User: What chemical problem does this site on gibberellin regulated protein, from flowering plants, pose for an antibody Fv?

The target: MLSEKAKELENPSGPIHKEGGEGSLTIGQCPAACNVRCSATSHKKPCLFYCNYCCNKCLCVPSGTYGHKEECPCYNNWKTQEGGPKCP

The starting design: VH: QVQLVQSGAEVKKPGASVKLSCKASGFIFTNSDISWVRQAPGQGLEWMGEIMIPVGKINYAQKFQGRVTITADTSTSTAYMELSSLRSEDTAVYYCAREESESYDDSSDYSPSLTWSWGQGTLVTVSS VL: DIQMTQSPSSLSASVGDKVTITCHASQGISDILAWYQQKPGKAPKPLIYAADNLESGVPSRFSGGGSGADYTLTISSLQPEDFATYYCQQHLSLPMTFGQGTKVEIK

The predicted pose of the binder on its target:
């Protein structure tokens, strides 16, 4: 099971993504996933902005409204110049 | 001061390849996302692809898939773009650009910010 | 792919005029839109990020607006240095795409 999941995550045209999570959504699913992710914050506009931006690149949004970023390595590891998180 | 200094102009024959460089300074290269954009003479801007260095992910525009290779050398803080099987339609100025954003924070002070810093451009001329 | 259509393609205006440029996306882009100014022989210069936020050092006569699929760039009182070509860009969805440009000329 793990070997089949690892094979499904490989990117044939660039660096190989060996981490789980990315690619679990289609682009069309990102708005709904981000509506859920951002449902608990009073700062919806910036949350939706970055969540959709990150989901369109990573095709993954962590479950719940907070935390669980280990489910989405691309989303979790994407950093700013200060080394802080880019994605909610 | 953020700088992206690109390699010099190139003249190529159809069917050749070109590899352009983009040397970065004034920011943490390994925390960067670098895009390549081209502009044919008198025309608009066309995104070719990007490298998300912190994540190790490369995304290509489908139009260039199979002809473009984007890489980065973290020891020299330099991004590269190689375009193969050149045609006269590939005559353009090629830009590298770095995407900058603020850290996401769920406090009330957080605001959206996505902006680009551009290199000076490299003219590639493909003549038959 | 998300198509970005700017209007008008070109315009002539006098110093002091109010100028409005529109950008239509073929689908909603969640305010993930930037505006650029480009002068001949130069790289694009960022003006507006996230649809309506002014880049650092950009004069306050520039403003952005709109939401969903329809966005605007406004120059409230045109200055001599504002004669250039303006581009919008969406960077929500790959491939990132630009409008075809709006050339603003002196009249």
């Amino acid at each position: 099971m793990l070997s089949e999941k690892a094979k499904e995550l490989e990117n044939p045209s660039g660096p190989i993504h060996k981490e789980g999570g990315e690619g679990s959504l289609t682009i069309g699913q990102c708005p709904a996933a981000c509506n859920v992710r951002c449902s608990a914050t009073s700062h919806k506009k910036p949350c939706l902005f970055y969540c959709n931006y990150c989901c369109n690149k990573c095709l993954c949004v962590p479950s719940g409204t907070y935390g669980h970023k280990e489910e989405c390595p691309c989303y979790n590891n994407w950093k700013t110049q200060e080394g802080g998180p880019k994605c909610p | 001061q953020v700088q992206l200094v690109q390699s010099g102009a190139e003249v190529k024959k159809p069917g050749a390849s070109v590899k352009l460089s983009c040397k970065a300074s004034g920011f943490i290269f390994t925390n960067s996302d670098i895009s390549w954009v081209r502009q044919a003479p008198g025309q608009g801007l066309e995104w070719m692809g990007e490298i998300m260095i912190p994540v190790g992910k490369i995304n290509y525009a489908q139009k260039f898939q199979g002809r473009v290779t984007i890489t980065a050398d973290t020891s020299t803080s330099t991004a590269y773009m190689e375009l193969s099987s050149l045609r006269s339609e590939d005559t353009a100025v090629y830009y590298c650009a770095r995407e900058e954003s603020e850290s996401y924070d769920d406090s009330s002070d957080y605001s959206p910010s996505l902006t680009w810093s551009w290199g000076q451009g490299t003219l590639v001329t493909v003549s038959s | 792919d998300i198509q970005m259509t700017q209007s008008p393609s070109s315009l002539s205006a006098s110093v002091g005029d109010k100028v409005t440029i529109t950008c239509h996306a073929s689908q909603g882009i969640s305010d993930i839109l930037a505006w650029y100014q480009q002068k001949p022989g130069k790289a694009p210069k960022p003006l507006i990020y996230a649809a309506d936020n002014l880049e650092s050092g950009v004069p306050s006569r520039f403003s952005g607006g709109g939401s969903g699929a329809d966005y605007t760039l406004t120059i409230s009182s045109l200055q001599p240095e504002d004669f250039a070509t303006y581009y919008c860009q969406q960077h929500l969805s790959l491939p990132m795409t630009f409008g075809q440009g709006t050339k603003v000329e002196i009249k």

Expert: The site mixes aromatic rings with lysines and polar groups, so a binder must cover greasy surface without stranding charges or hydrogen-bonding partners. All structures and binding effects here are computed, not measured. Numbering is sequential along each chain; binder residues are marked VH or VL, and unmarked ones are the target's.

User: The first round puts isoleucine in place of VH Met52, threonine in place of VH Ile58 and proline in place of VH Glu102. Met52 packs against Lys57 and Trp78, Ile58 has no steady contact, and Glu102 grazes Tyr50 and Thr80. What happens?

Expert: Predicted binding holds level, so the start remains the working design. The isoleucine keeps methionine's partners, while VH Asp33 trades Trp78 and Lys86 for a salt bridge to Lys57.

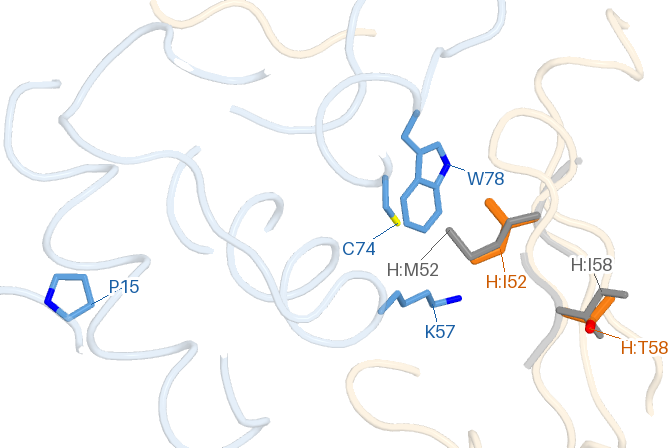
Isoleucine at VH 52 and threonine at VH 58 near Lys57, Cys74 and Trp78, with old side chains gray, new ones orange and target residues blue. In every panel, a dashed line is a polar contact in that particular model; the text follows the consensus of the predictions, so the two can differ.

User: What about glutamate in place of VH Asp106, which brushes His43 and Tyr66?

Expert: The calculation is indifferent, and aspartate stays. The longer acid adds only a faint touch on Thr41.

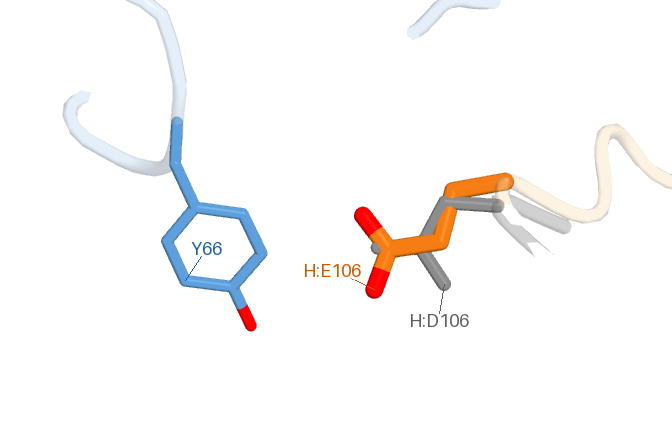
Glutamate at VH 106 near Tyr66.

User: And valine in place of VH Pro112, which lies against Phe49 and Tyr50?

Expert: It is expected neither to help nor to hurt, so proline remains. Valine also reaches Pro46, but hydrogen bonds to Thr80 disappear elsewhere, perhaps offsetting that.

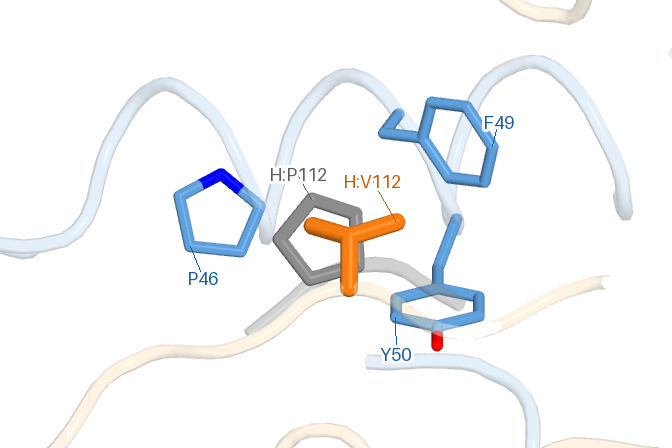
Valine at VH 112 with Pro46, Phe49 and Tyr50.

User: Next come proline in place of VH Val55, tyrosine in place of VH Asp106 and leucine in place of VL Met96. Val55 packs against Cys74 and Trp78; the others are peripheral, Met96 grazing Lys57.

Expert: The calculation disfavors the set, and it is dropped. Proline loses Trp78, a plausible cost, though no substitution is isolated.

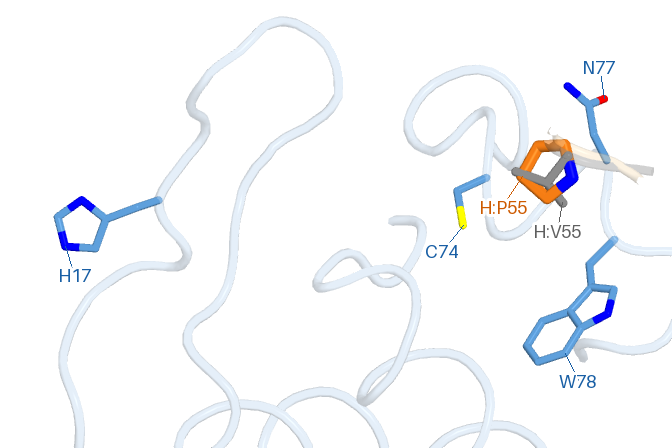
Proline at VH 55 near His17, Cys74, Asn77 and Trp78.

User: Consider valine in place of VH Asn31, glycine in place of VH Ser103 and tyrosine in place of VH Ser108. Asn31 hydrogen-bonds to Thr80 and Gln81, Ser103 bonds to Thr80 and meets Gly84, and Ser108 skims His43.

Expert: By the model, binding is about as likely as before, and none is kept. Valine packs against Gln81 and glycine's backbone bonds to Tyr50, possibly compensating for the lost bonds.

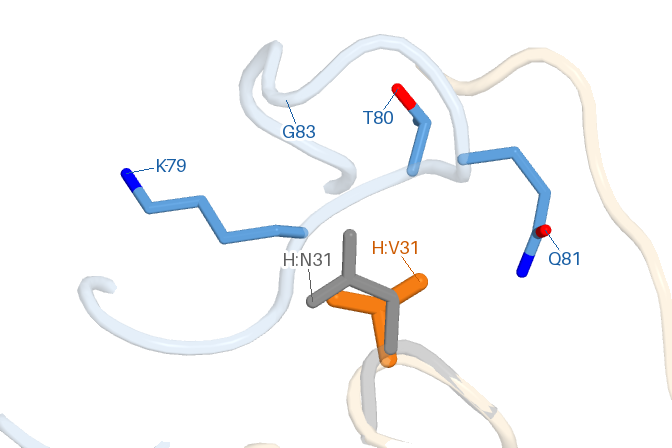
Valine at VH 31 near Thr80 and Gln81.

User: VH Tyr104 packs against Cys47, Tyr50 and Pro88, with a backbone bond to Pro85. What does valine in its place do?

Expert: Predicted binding barely shifts, and tyrosine stays. Valine has no steady contact, so the ring seems dispensable; new packing by VH Ser101 and VH Pro112 may compensate.

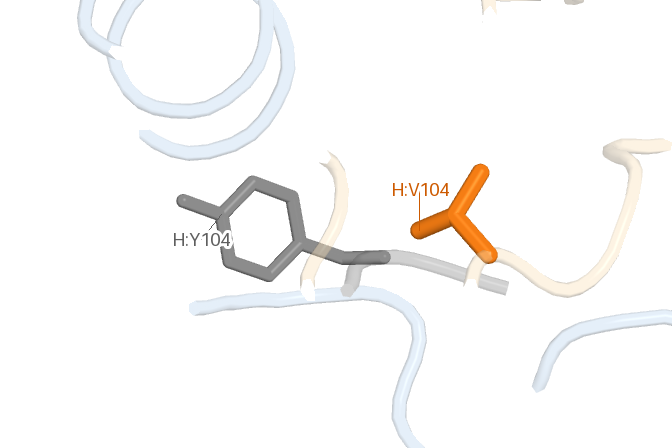
Valine at VH 104, with the old binder overlaid on the new pose.

User: How about leucine in place of VH Val55, against Cys74 and Trp78?

Expert: This is predicted to strengthen binding and enters the working design. Leucine keeps both partners and adds Asn77, its longer hydrocarbon probably filling the space better.

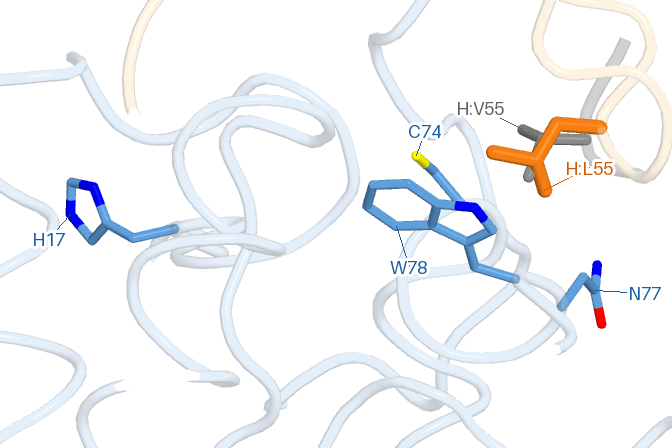
Leucine at VH 55 with Cys74, Asn77 and Trp78.

User: And glutamate in place of VH Tyr104, whose packing now includes Cys87?

Expert: That is expected to hurt, so tyrosine remains. Glutamate has no steady contact, but neither does valine. Its charge may be the difference, poorly suited to this largely nonpolar patch.

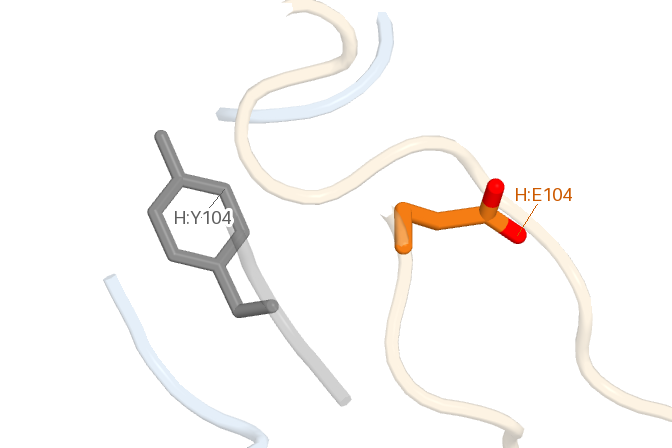
Glutamate at VH 104, with the old binder overlaid on the new pose.

User: What of proline in place of VH Glu102 alone, at the fringe of Tyr50 and Thr80?

Expert: The variant is less likely to bind, by the model, and is set aside. Proline's contacts stay faint, while VH Pro112 loses Tyr50. It may constrain the loop, although the first round tolerates it with other substitutions and a different background.

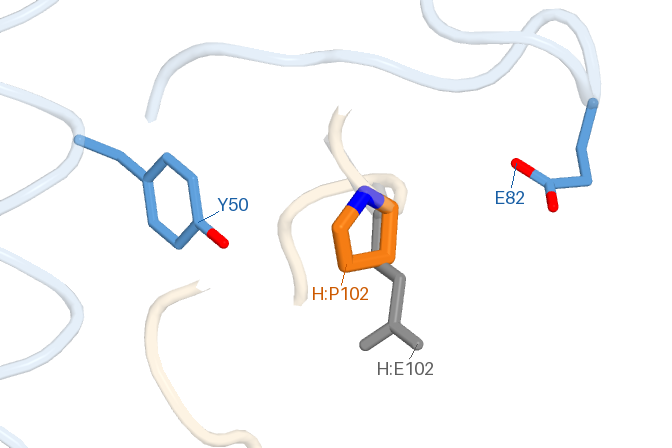
Proline at VH 102 near Tyr50 and Glu82.

User: This round has phenylalanine in place of VL Leu92, which rests on Asn52 and Asn56.

Expert: It is predicted to weaken binding, so leucine stays. The residue gains a backbone bond to Asn56 but loses Asn52, suggesting that the ring fits less well.

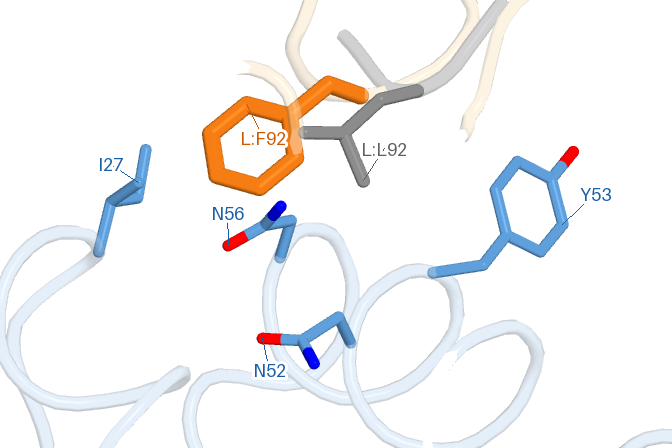
Phenylalanine at VL 92 near Asn52, Tyr53 and Asn56.

User: What about glutamate in place of VL Ile32, packed against Phe49 and Tyr53?

Expert: The calculation strongly disfavors it, and isoleucine is retained. Glutamate keeps both contacts and bonds to Tyr53's backbone, but that probably cannot repay stripping water from a charge beside aromatic rings.

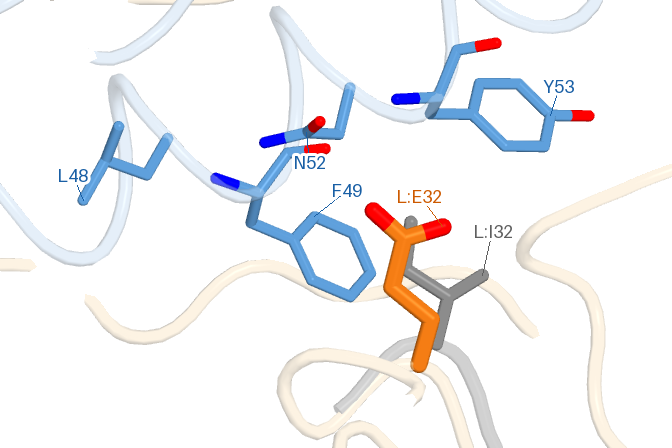
Glutamate at VL 32 with Phe49 and Tyr53.

User: And glutamine in place of VH Leu55, on Cys74, Asn77 and Trp78?

Expert: Glutamine is expected to hurt and is not adopted. It keeps those partners and even bonds to Cys74's backbone, so this spot apparently rewards nonpolar character as well as reach.

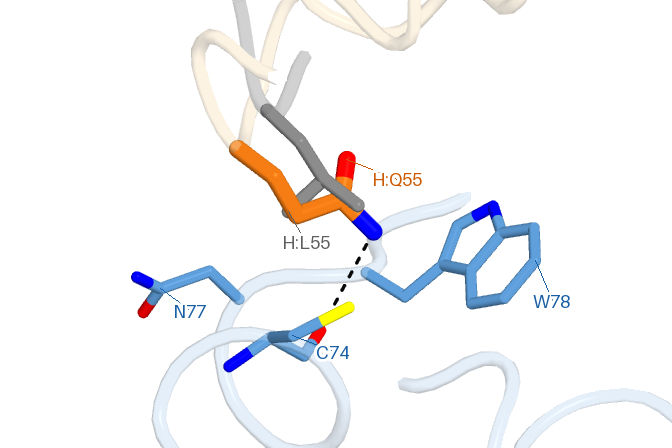
Glutamine at VH 55 with Cys74, Asn77 and Trp78.

User: Now take glutamine in place of VH Arg98, arginine in place of VH Glu99 and aspartate in place of VH Tyr104. Arg98 grazes Gln81, Glu99 hydrogen-bonds to Tyr53, and Tyr104 covers its patch around Tyr50.

Expert: The model finds binding far less likely, and the set is discarded. It cannot place the binder reliably, so new contacts are unknown. Reversing a charge near target lysines and putting an acid at VH 104 are both suspects.

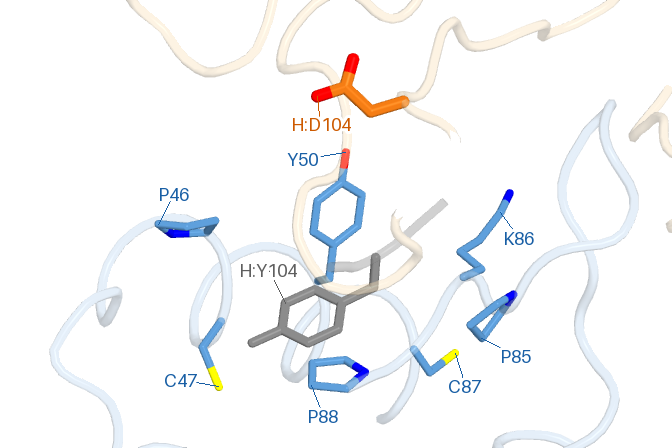
Aspartate at VH 104, overlaid on the earlier design's pose near Cys47, Tyr50 and Pro88.

User: What does phenylalanine do in place of VL Ser30, which skims Phe49 and Asn52?

Expert: The calculation favors it, and it joins the working design. The ring packs against Pro31 and Asn52, probably covering surface that serine is too small to reach.

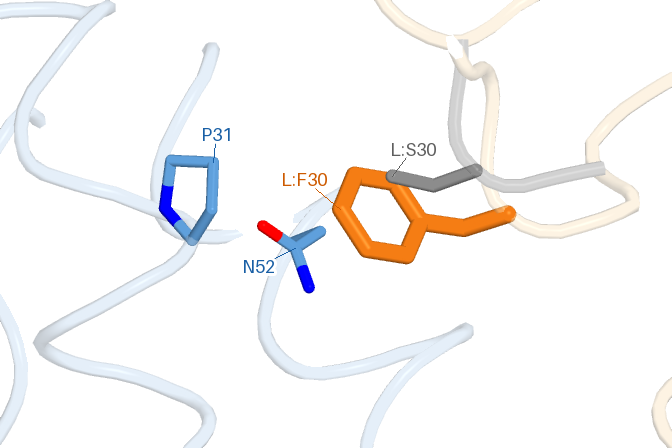
Phenylalanine at VL 30 with Pro31 and Asn52.

User: Next are leucine in place of VH Asp33, proline in place of VH Tyr110 and leucine in place of VL His91. Asp33 bonds to and packs against Trp78 and pairs with Lys86; Tyr110 brushes Pro46, and His91 brushes Tyr53.

Expert: Together they are expected to help, and all are carried forward. Both leucines make only slight contact. Proline packs against His43 and Pro46, while VH Asp106 gains bonds to Thr41 and His43, and VH Ser111 to Tyr50. A better-seated loop may outweigh the lost salt bridge, but credit cannot be divided.

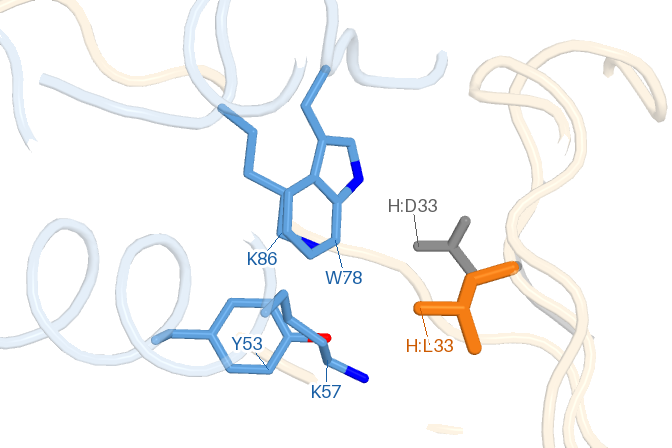
Leucine at VH 33 near Tyr53, Lys57, Trp78 and Lys86.

User: And arginine in place of VH Ser103, now bonded to Thr80 and Glu82 and touching Gly84?

Expert: Weaker binding is predicted, so serine stays. Arginine packs against Thr80 and Gly84 without those bonds, and VH Pro110 loses its packing. Since glycine is tolerated in an earlier combination, bulk or charge may matter more than the missing hydroxyl.

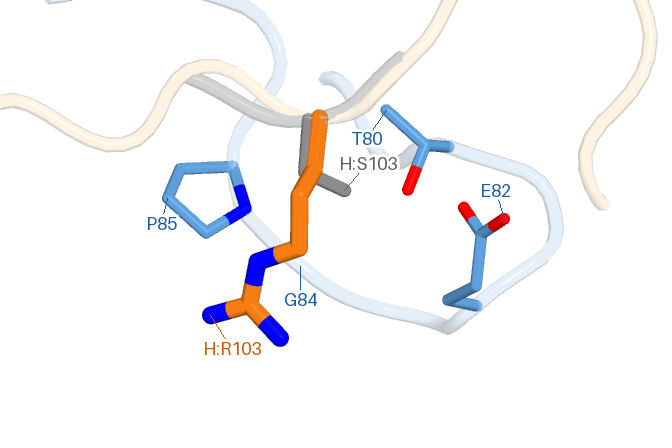
Arginine at VH 103 near Thr80, Glu82 and Gly84.

User: Which design is best overall?

Expert: The one with VH Leu33, Leu55 and Pro110, plus VL Phe30 and Leu91. The calculation strongly favors it over the start and is confident of its interface.

Its sequence: VH: QVQLVQSGAEVKKPGASVKLSCKASGFIFTNSLISWVRQAPGQGLEWMGEIMIPLGKINYAQKFQGRVTITADTSTSTAYMELSSLRSEDTAVYYCAREESESYDDSSDPSPSLTWSWGQGTLVTVSS VL: DIQMTQSPSSLSASVGDKVTITCHASQGIFDILAWYQQKPGKAPKPLIYAADNLESGVPSRFSGGGSGADYTLTISSLQPEDFATYYCQQLLSLPMTFGQGTKVEIK

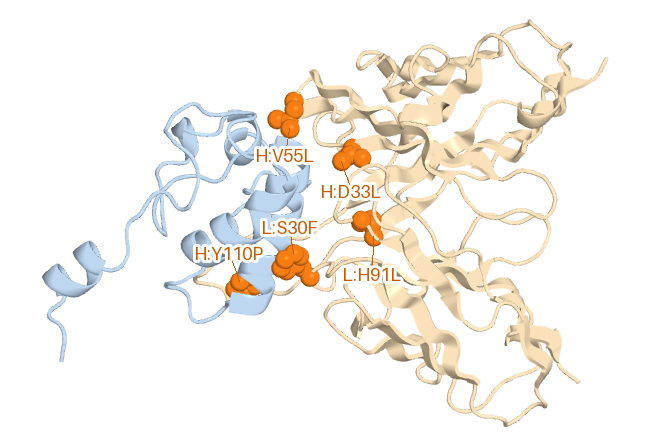
The final complex, target pale blue and binder pale orange, with substituted side chains as orange spheres.

User: What does this target want from a binder?

Expert: The predictions favor nonpolar side chains on its exposed rings: VL Ile32 and VH Leu114 on Phe49 and Tyr53, VH Met52 and Leu55 on Trp78, and VL Phe30 on Pro31. Size matters too, with leucine preferred to valine at VH 55 and to phenylalanine at VL 92. VH Pro110 is supported only alongside its companion leucines.

In the modelled interface, the acids VH Glu50, VH Glu99 and VL Asp31 pair with Lys57, Lys86 and Lys45 respectively, though none is varied alone. Small VH Ser103 suits the loop around Thr80.

The predictions argue against acids at VL 32 or VH 104, glutamine at VH 55, arginine at VH 103 and proline alone at VH 102. An added hydrogen bond does not appear to rescue a polar side chain on a greasy patch.